The target is an HPr family phosphocarrier protein from Paraburkholderia.

Target sequence: MVVMEGWVEVDRRWGRPGYEPTTVACIASGFVSEIVCFANGRFVNGKDAMSVMSLRVRPGTEVRIVATGPDEAAAVQAVCEVLGPQRAAADVYRQTC

Starting antibody Fv, with VH and VL each numbered sequentially: VH: EVQLVESGAEVKKPGSSVKVSCKASGYTFTDADIHWVRQAPGQGLEWMGGIDPEDGTAYYAQKFQGRVTITADESTSTAYMELSSLRSEDTAVYYCARVEYSGRNADVVWGQGTTVTVSS VL: QSALTQPASVSGSLGQSVTISCTGTSSDIIGMLAVSWYQQHPGKAPNLMIYESKRSSGVSNRFSGSKSGNTASLTISGLQAEDEADYYCSSLDRSNGYVFGGGTKLTVL

Here is the predicted structure of the unmutated complex.
């Protein structure tokens, strides 16, 4: 059984508009794959904003993203991009939330 | 140094309840979850549940849902596990464990274990 | 049935290597997340040896962990008498619950 995994450090802008649990859930929900996020000793459904909030991530928290499905690689990449410090154009990019 | 000290051994009758305490020291209590794991004589480890002490959110193994209550008191850095409607098969050593994750690493510190004997 | 399967026992001679397997077969175990290995001597609390592939602090480099597919492995090289113990794997399930394997008794011959 093969899954796609990625690690990302949460950006310092976490908690601002476009850098919050609803943003993660919205982007993750665009993929067919099942997506889980692991941090702080637990993992949650990445497509559910309340679940993502329960991770209690902070800027600098390292989050593991695991996806299983036909678009798993793209899903991991997209969620890591949303959370990570390399999302330089994320504010301009927002459209689904 | 991180330490977890559990309350003393208990002998209980069937149908009663037991509440085991787990006093934490050597770290900021709200930084890591406390888990409860039991082990019946000659048997393997069985996870019962855990708690996030920052907001008091507890979570339980399905087997124990409805019989176990896990709580935490931030002011005393103490977690509690209460198991109700005791039966003889609940005779076990009950461990608390602090599970801390940091990046890609983990550290687990165990309490010394509390023996609970349920006998008629 | 346990979602994590371990052999009931394994044995090896002093100085040899042994491998203990841990296989997740339930759909509730996605990719064997947060796999951990614990050593337990009689009458003692368990002790974390390996988290994923990382050794816990103070653990001998004779202990190593790996994972391939839904099977994690603990390998102990250069077996010593004190390695005789029970070994448990654990993993997280989808409900943030921990699942323990049934345990493996290691006998050092």
């Amino acid at each position: 059984m093969v899954v796609m995994e990625g690690w990302v450090e949460v950006d310092r802008r976490w908690g601002r508009p476009g850098y919050e649990p609803t943003t993660v859930a919205c982007i993750a929900s665009g993929f067919v794959s099942e997506i889980v996020c692991f941090a702080n000793g637990r993992f949650v459904n990445g497509k559910d904003a309340m679940s993502v909030m329960s991770l209690r991530v902070r800027p600098g928290t390292e989050v593991r993203i695991v996806a299983t499905g036909p678009d798993e690689a793209a899903a991991v990449q997209a969620v890591c991009e949303v959370l990570g410090p390399q999302r330089a154009a994320a504010d301009v990019y927002r459209q689904t939330c | 140094e991180v330490q977890l000290v559990e309350s003393g051994a208990e002998v209980k009758k069937p149908g009663s309840s037991v509440k085991v305490s787990c006093k934490a020291s050597g770290y900021t209590f709200t930084d890591a979850d406390i888990h409860w794991v039991r082990q019946a004589p000659g048997q393997g480890l069985e996870w019962m549940g855990g708690i996030d002490p920052e907001d008091g959110t507890a979570y339980y193994a399905q087997k124990f849902q409805g019989r176990v209550t896990i709580t935490a008191d931030e002011s005393t850095s103490t977690a509690y596990m209460e198991l109700s409607s005791l039966r003889s098969e609940d005779t076990a050593v009950y461990y608390c464990a602090r599970v801390e994750y940091s990046g890609r690493n983990a550290d687990v510190v165990w309490g010394q274990g509390t023996t609970v004997t349920v006998s008629s | 049935q346990s979602a994590l399967t371990q052999p009931a026992s394994v044995s090896g001679s002093l100085g040899q290597s042994v491998t203990i397997s841990c296989t997740g077969t339930s759909s509730d175990i996605i990719g064997m997340l947060a796999v951990s290995w614990y050593q337990q001597h009689p009458g003692k609390a368990p002790n974390l040896m390996i988290y994923e592939s990382k050794r816990s602090s103070g653990v001998s480099n004779r202990f190593s962990g790996s994972k391939s597919g839904n099977t994690a492995s603990l390998t102990i090289s250069g077996l010593q008498a004190e390695d005789e113990a029970d070994y448990y794997c654990s993993s997280l399930d989808r409900s943030n619950g921990y699942v323990f394997g049934g345990g493996t008794k290691l006998t050092v011959l």

Every structure and every effect on binding described here comes from computation, not from experiment.

## Round 1: VH Y101R

Q: VH Y101, in CDR-H3, rests against target N40 and G41. Compare the Y101R variant with the starting design, our baseline: which is predicted to bind more tightly?

A: The baseline, so Y101 stays. The variant cannot be placed reliably on the target. A flat aromatic ring probably suits this small loop better than a flexible, charged side chain.

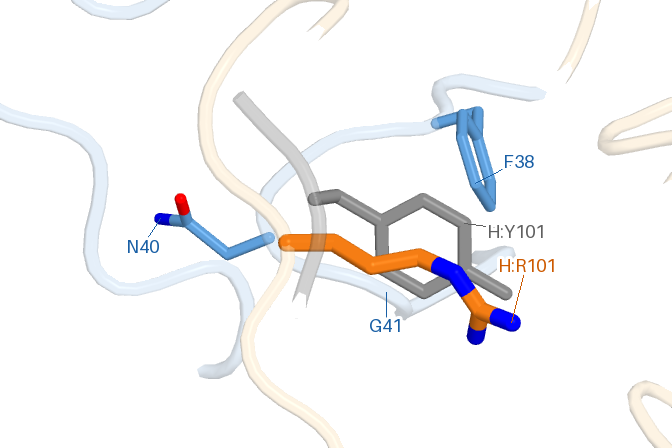
VH Y101R beside target F38, N40 and G41, with the old side chain in gray, the new one in orange and target residues in blue. Here and below, any dashes link polar atoms that lie close in one sampled model; some don't hold up in repeat predictions, and the text doesn't count them.

## Round 2: VL I29P

Q: VL I29, in CDR-L1, makes no consistent contact with the target. Does I29P improve predicted binding, or is it a liability?

A: It improves predicted binding and enters the baseline. P29 lies against target T68, while VL I30 gains contact with target V66 and VH D52 packs against target R42. There are apparent costs: VL D28 nears the like-charged target E34, and VL N96 loses its packing against target R42 and its hydrogen bond to the target F43 backbone. Proline restricts the backbone, so it may hold CDR-L1 in a shape that fits the target's strands.

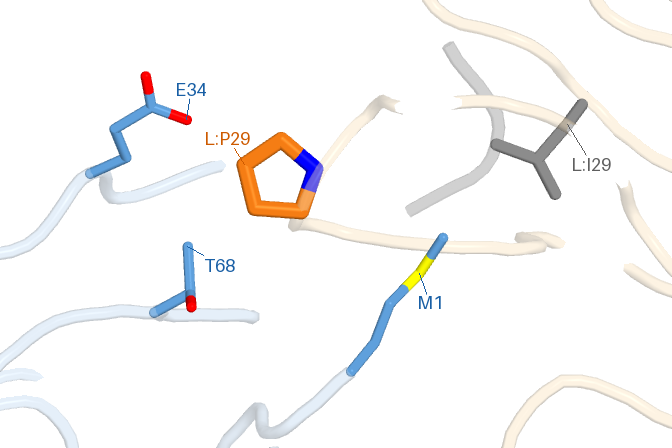
VL I29P near target M1, E34 and T68, with the old binder laid onto the new pose.

## Round 3: VH D52Q

Q: VH D52, in CDR-H2, packs against target R42 and forms salt bridges with it and target R56. Would swapping the baseline for the D52Q variant improve modelled binding?

A: No, it is a lateral change, and D52 stays. Q52 still lies against target R42, with a hydrogen bond to it in place of the salt bridges. Target F38 gains contact with VH Y101 and loses it with VL A34. A neutral polar partner for the arginine seems to serve about as well here as a charged one.

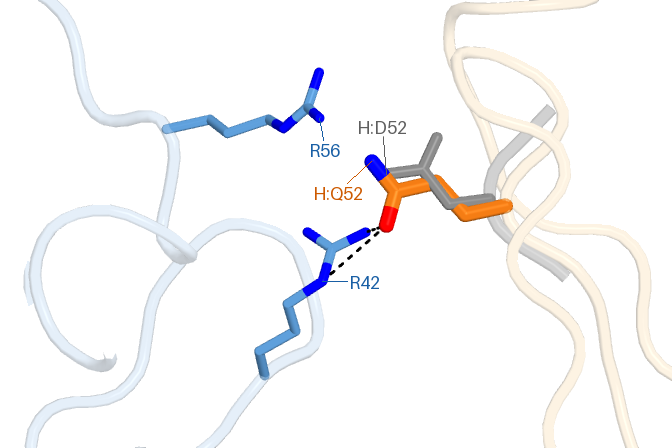
VH D52Q with target R42 and R56.

## Round 4: VL A34R

Q: VL A34, in CDR-L1, sits against target F38. Does A34R make the modelled association less stable?

A: Yes, much less stable, and A34 is kept. No dependable pose emerges, so the cause is uncertain. Arginine may be too long for the space beside target F38, and its charge may be unwelcome near target R64.

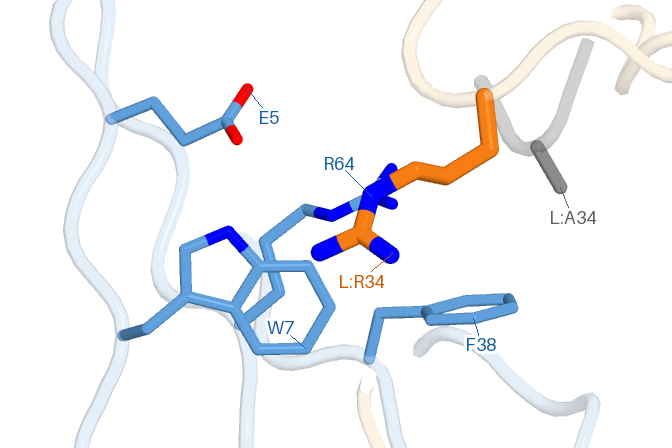
VL A34R laid onto the earlier design's pose, with target E5, W7, F38 and R64.

## Round 5: VL R94W

Q: VL R94, in CDR-L3, forms a salt bridge with target E34 and lies along target V36 and F43. Tell me if R94W compromises predicted binding.

A: It does, so the baseline stands. The variant's contacts are uncertain, but tryptophan cannot form the salt bridge, and its rigid rings may fit poorly where a slender, positive side chain lies.

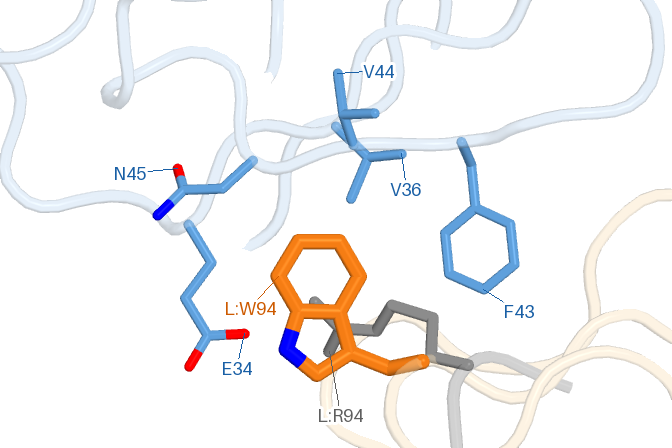
VL R94W among target E34, V36, F43, V44 and N45.

## Round 6: VL L92F

Q: VL L92, in CDR-L3, nestles against target F38 and F43. In which direction does L92F push computed binding?

A: Downward, and L92 remains. The prediction does not settle on a clear arrangement. Another ring might seem a natural partner for this aromatic patch, but the fit probably depends on leucine's size and shape as well as its hydrophobicity.

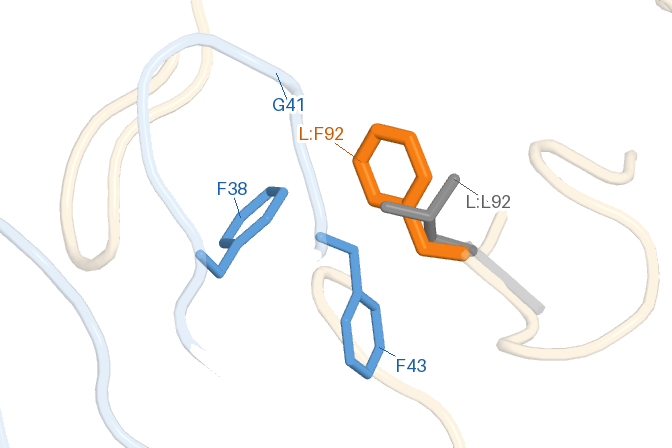
VL L92F with target F38, G41 and F43.

## Round 7: VL S26G

Q: VL S26, in CDR-L1, only grazes target M1. Between the S26G variant and the baseline, which is expected to bind more tightly?

A: Neither; they look equivalent, and S26 stays. Glycine makes no lasting target contact, which suggests that the serine's glancing touch contributes little.

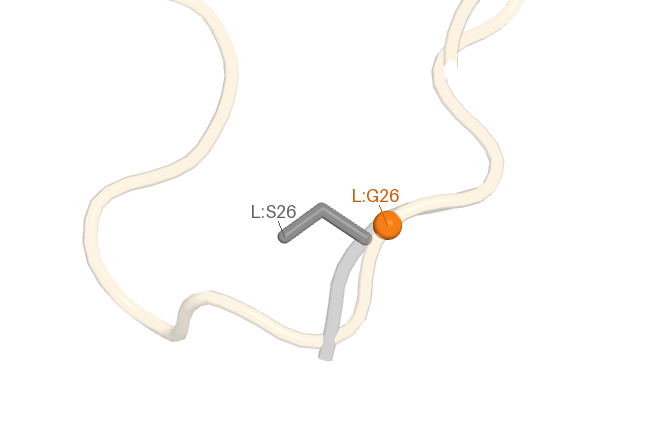
VL S26G, with no target residue close enough to be drawn.

## Round 8: VL I30M + VL D93L

Q: VL I30, in CDR-L1, contacts target V36, V66 and T68, while VL D93, in CDR-L3, just brushes target F43. Is I30M + D93L a help or a liability for predicted binding?

A: Neither; the pair is neutral and is not carried forward. M30 keeps isoleucine's partners and also reaches target E34 and A67, L93 still only skims target F43, and VL R94 loses contact with target V36. Methionine's wider reach may be offset by that loss or by its flexibility, though the effects of the two mutations cannot be separated.

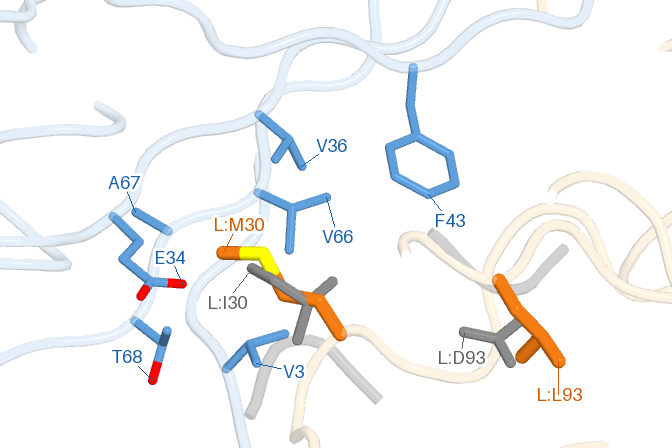
VL I30M + VL D93L with target V3, E34, V36, F43, V66, A67 and T68.

## Round 9: VL Y51E

Q: VL Y51, a framework residue, makes marginal contact with target F38. Would replacing the baseline with the Y51E variant give a better predicted binder?

A: No, it is a sideways move, and Y51 is retained. E51 has no regular partner on the target, while VH Y101 gains contact with target F38. Glutamate forms no salt bridge with nearby target R64, so this position is probably too peripheral to matter much.

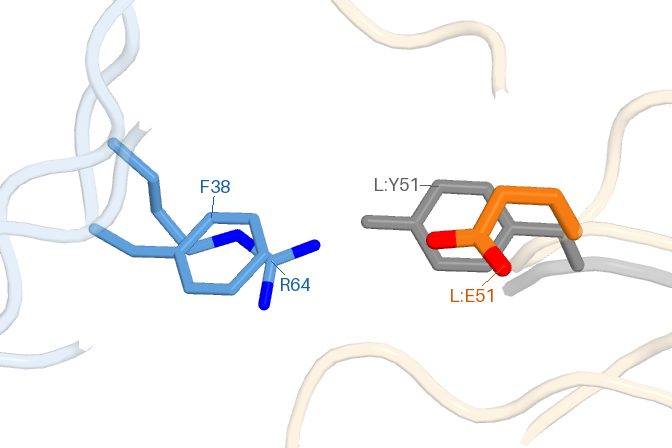
VL Y51E near target F38 and R64.

## Round 10: VH R104S + VL I30W

Q: VH R104, in CDR-H3, lies against target W7 and forms a salt bridge with target E62. VL I30 touches target V36, V66 and T68. Does R104S + I30W destabilize the modelled complex?

A: Yes, greatly, and the baseline holds. The new contacts cannot be assigned with confidence. Serine has neither arginine's reach nor its charge, and tryptophan may crowd the target's strands, but this round cannot tell us which mutation is responsible.

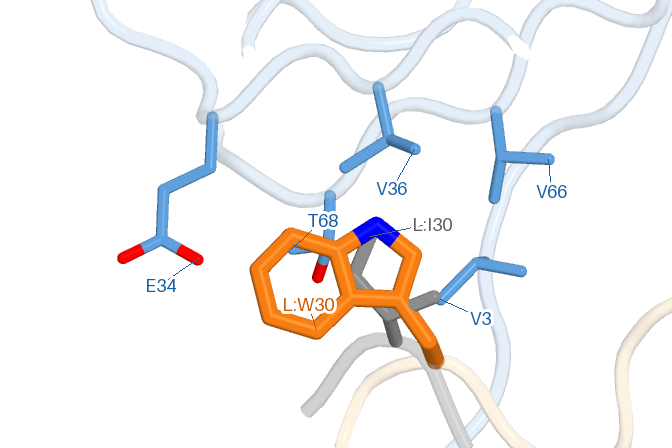
VL I30W with target V3, E34, V36, V66 and T68.

## Round 11: VL A34Q + VL R94K

Q: VL A34 touches target F38, and VL R94 pairs with target E34 while lying along target V36 and F43. Tell me whether A34Q + R94K compromises computed binding.

A: No, computed binding is intact, though no better, so neither mutation is kept. Q34 contacts target F38 and F43, and K94 preserves the salt bridge without arginine's packing. VH Y101 gains target F38, VL N96 gains target R42, and VL L33 makes a backbone hydrogen bond with target R64, while VL I30 loses target V66.

Gains and losses may cancel. Set beside rounds 4 and 5, this suggests that VL 34 can take a larger neutral residue and that positive charge matters at VL 94, although neither mutation is tested alone.

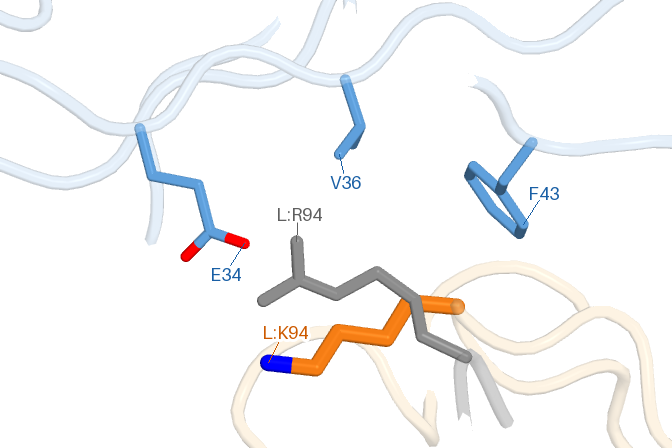
VL R94K with target E34, V36 and F43.

## Round 12: VH R104I

Q: VH R104 engages both the ring of target W7 and the charge of target E62. Which way does R104I move predicted binding?

A: Sharply downward, so R104 stays. The variant has no trustworthy pose, but a short hydrophobic side chain apparently cannot replace one that both covers a ring and reaches a carboxylate. Losing this arginine could also account for round 10, although that does not clear VL I30W.

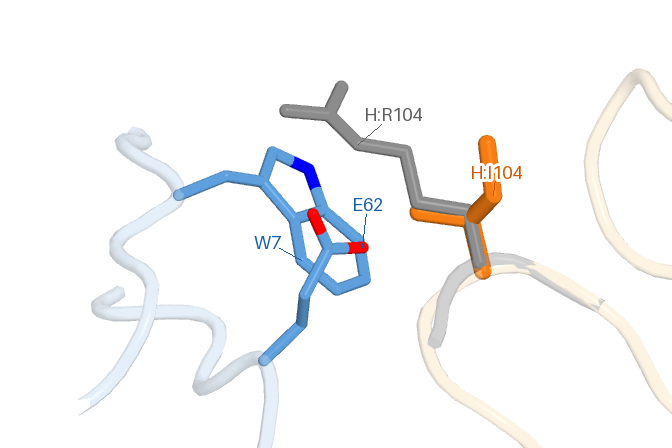
VH R104I laid onto the earlier design's pose, with target W7 and E62.

## Round 13: VL L92V

Q: VL L92 sits against target F38 and F43. Set the L92V variant beside the baseline: which is predicted to hold the target more tightly?

A: The baseline, by a wide margin, and it is kept. How the variant sits is unclear, but valine is probably too short to reach both rings. With phenylalanine also faring worse, this position appears to need a close match in size and shape.

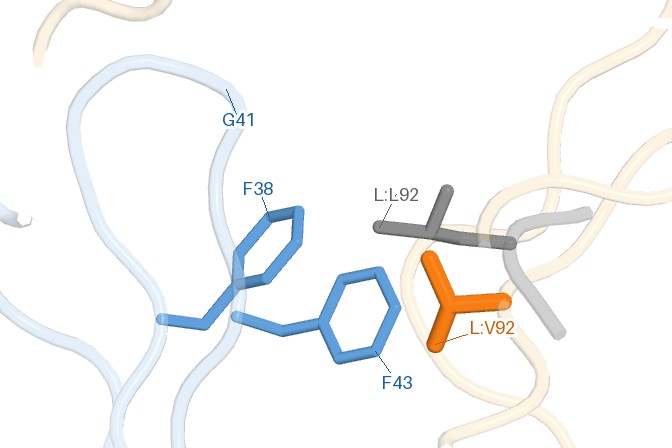
VL L92V with target F38, G41 and F43.

## Round 14: VH D33Q

Q: VH D33, in CDR-H1, forms a salt bridge with target R42. Does D33Q improve modelled binding, or is it a liability?

A: It improves modelled binding greatly and joins the baseline. Q33 hydrogen-bonds to the backbone of target G41, and target R42 gains a salt bridge with VH D55. VL N96 regains its hydrogen bond to the target F43 backbone, and VH Y101 trades target N40 for F38. VH D52 no longer packs against target R42, and VH E54 loses a salt bridge with target R56.

Glutamine's amide can donate a hydrogen bond, which a charged aspartate cannot. It probably anchors the target loop while the acidic CDR-H2 satisfies the arginine.

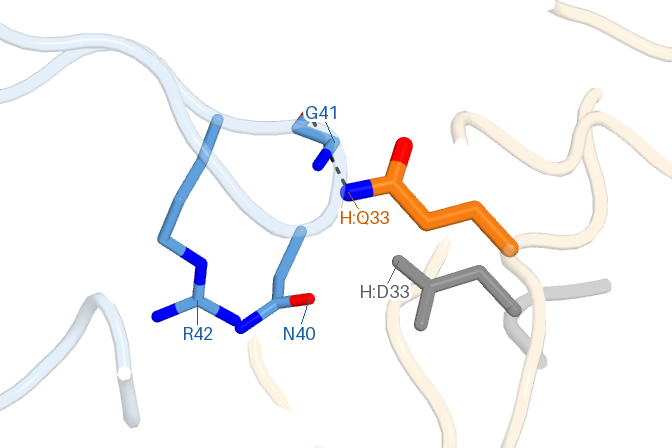
VH D33Q with target N40, G41 and R42.

## Round 15: VH A106L + VL I30L

Q: VH A106, in CDR-H3, has no persistent target contact, while VL I30 touches target V36, V66 and T68. Would exchanging the baseline for the A106L + I30L variant improve predicted binding?

A: Yes, it is an improvement, and both mutations are carried forward. L106 also stays off the target. L30 keeps target V36 and T68 but loses V66, and VL R94 loses target V36. These contacts do not explain the gain, and neither mutation can be credited alone.

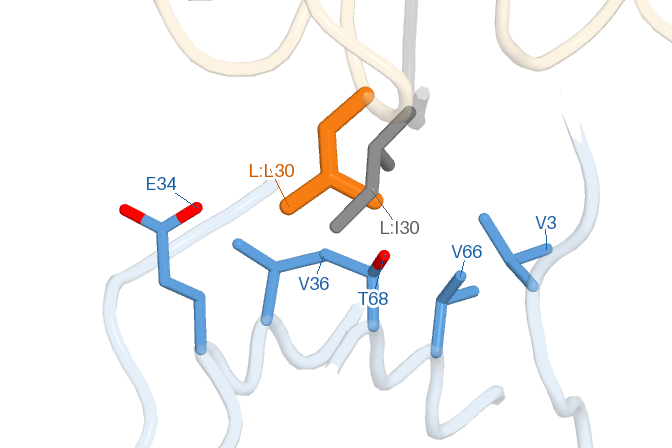
VL I30L with target V3, E34, V36, V66 and T68.

## Round 16: VL P29I

Q: VL P29 now rests against target M1 and T68. Does P29I, which restores the starting residue, make the computed association less stable?

A: Yes, it becomes less stable, so P29 stays. I29 touches target M1 but not T68, and VL D28 is no longer close to target E34. Easing that repulsion apparently does not make up for losing proline's packing or its hold on the loop, in agreement with round 2.

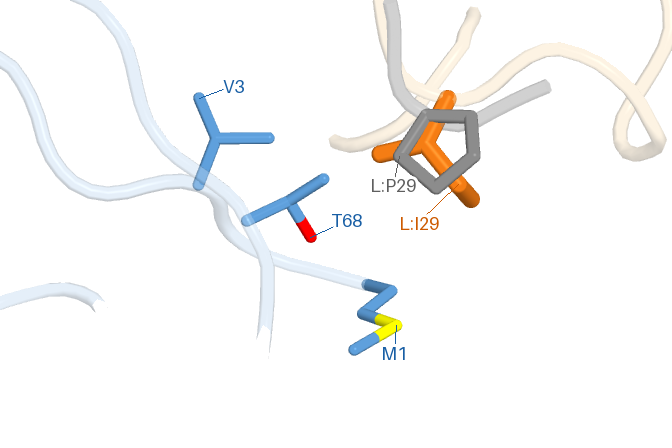
VL P29I with target M1, V3 and T68.

## The final design and what the target wants

The best design carries VH D33Q + VH A106L + VL I29P + VL I30L. It is predicted to bind far better than the starting design, and its interface is modelled with confidence.

Final sequence: VH: EVQLVESGAEVKKPGSSVKVSCKASGYTFTDAQIHWVRQAPGQGLEWMGGIDPEDGTAYYAQKFQGRVTITADESTSTAYMELSSLRSEDTAVYYCARVEYSGRNLDVVWGQGTTVTVSS VL: QSALTQPASVSGSLGQSVTISCTGTSSDPLGMLAVSWYQQHPGKAPNLMIYESKRSSGVSNRFSGSKSGNTASLTISGLQAEDEADYYCSSLDRSNGYVFGGGTKLTVL

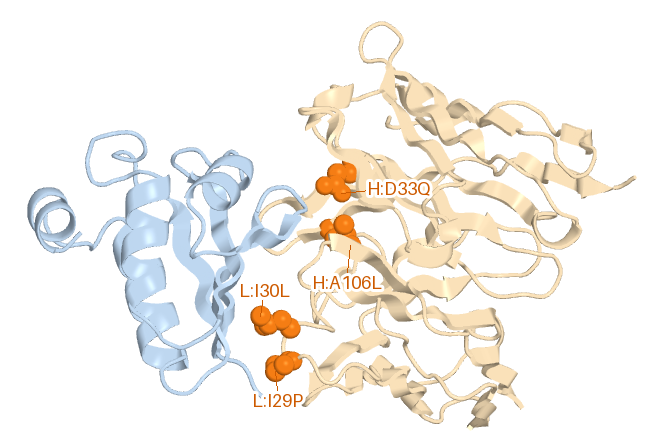
The whole final complex, with the target in pale blue, the binder in pale orange and the side chains that differ from the start as orange spheres.

The predictions favor a well-fitted hydrophobic center over target F38 and F43: leucine at VL 92, flanked by VL L33, and tyrosine at VH 101. In CDR-L1 they favor proline at VL 29, against target M1 and T68. Leucine at VL 30, over target V36 and T68, does well in combination with leucine at VH 106.

Around that center, they favor arginine at VH 104 for target W7 and E62, and a positive side chain at VL 94 for target E34. Glutamine is strongly preferred to aspartate at VH 33, where it bonds to the backbone of target G41, much as VL N96 does at target F43. VH D52 and D55 pair with target R42 and R56, though a neutral amide is tolerated at VH 52.

The predictions argue against removing VH R104, placing arginine at VH 101 or VL 34, putting tryptophan at VL 94, or changing VL L92 to the smaller valine or the larger phenylalanine. The mutations tried at the fringe, at VL 26 and VL 51, make little difference.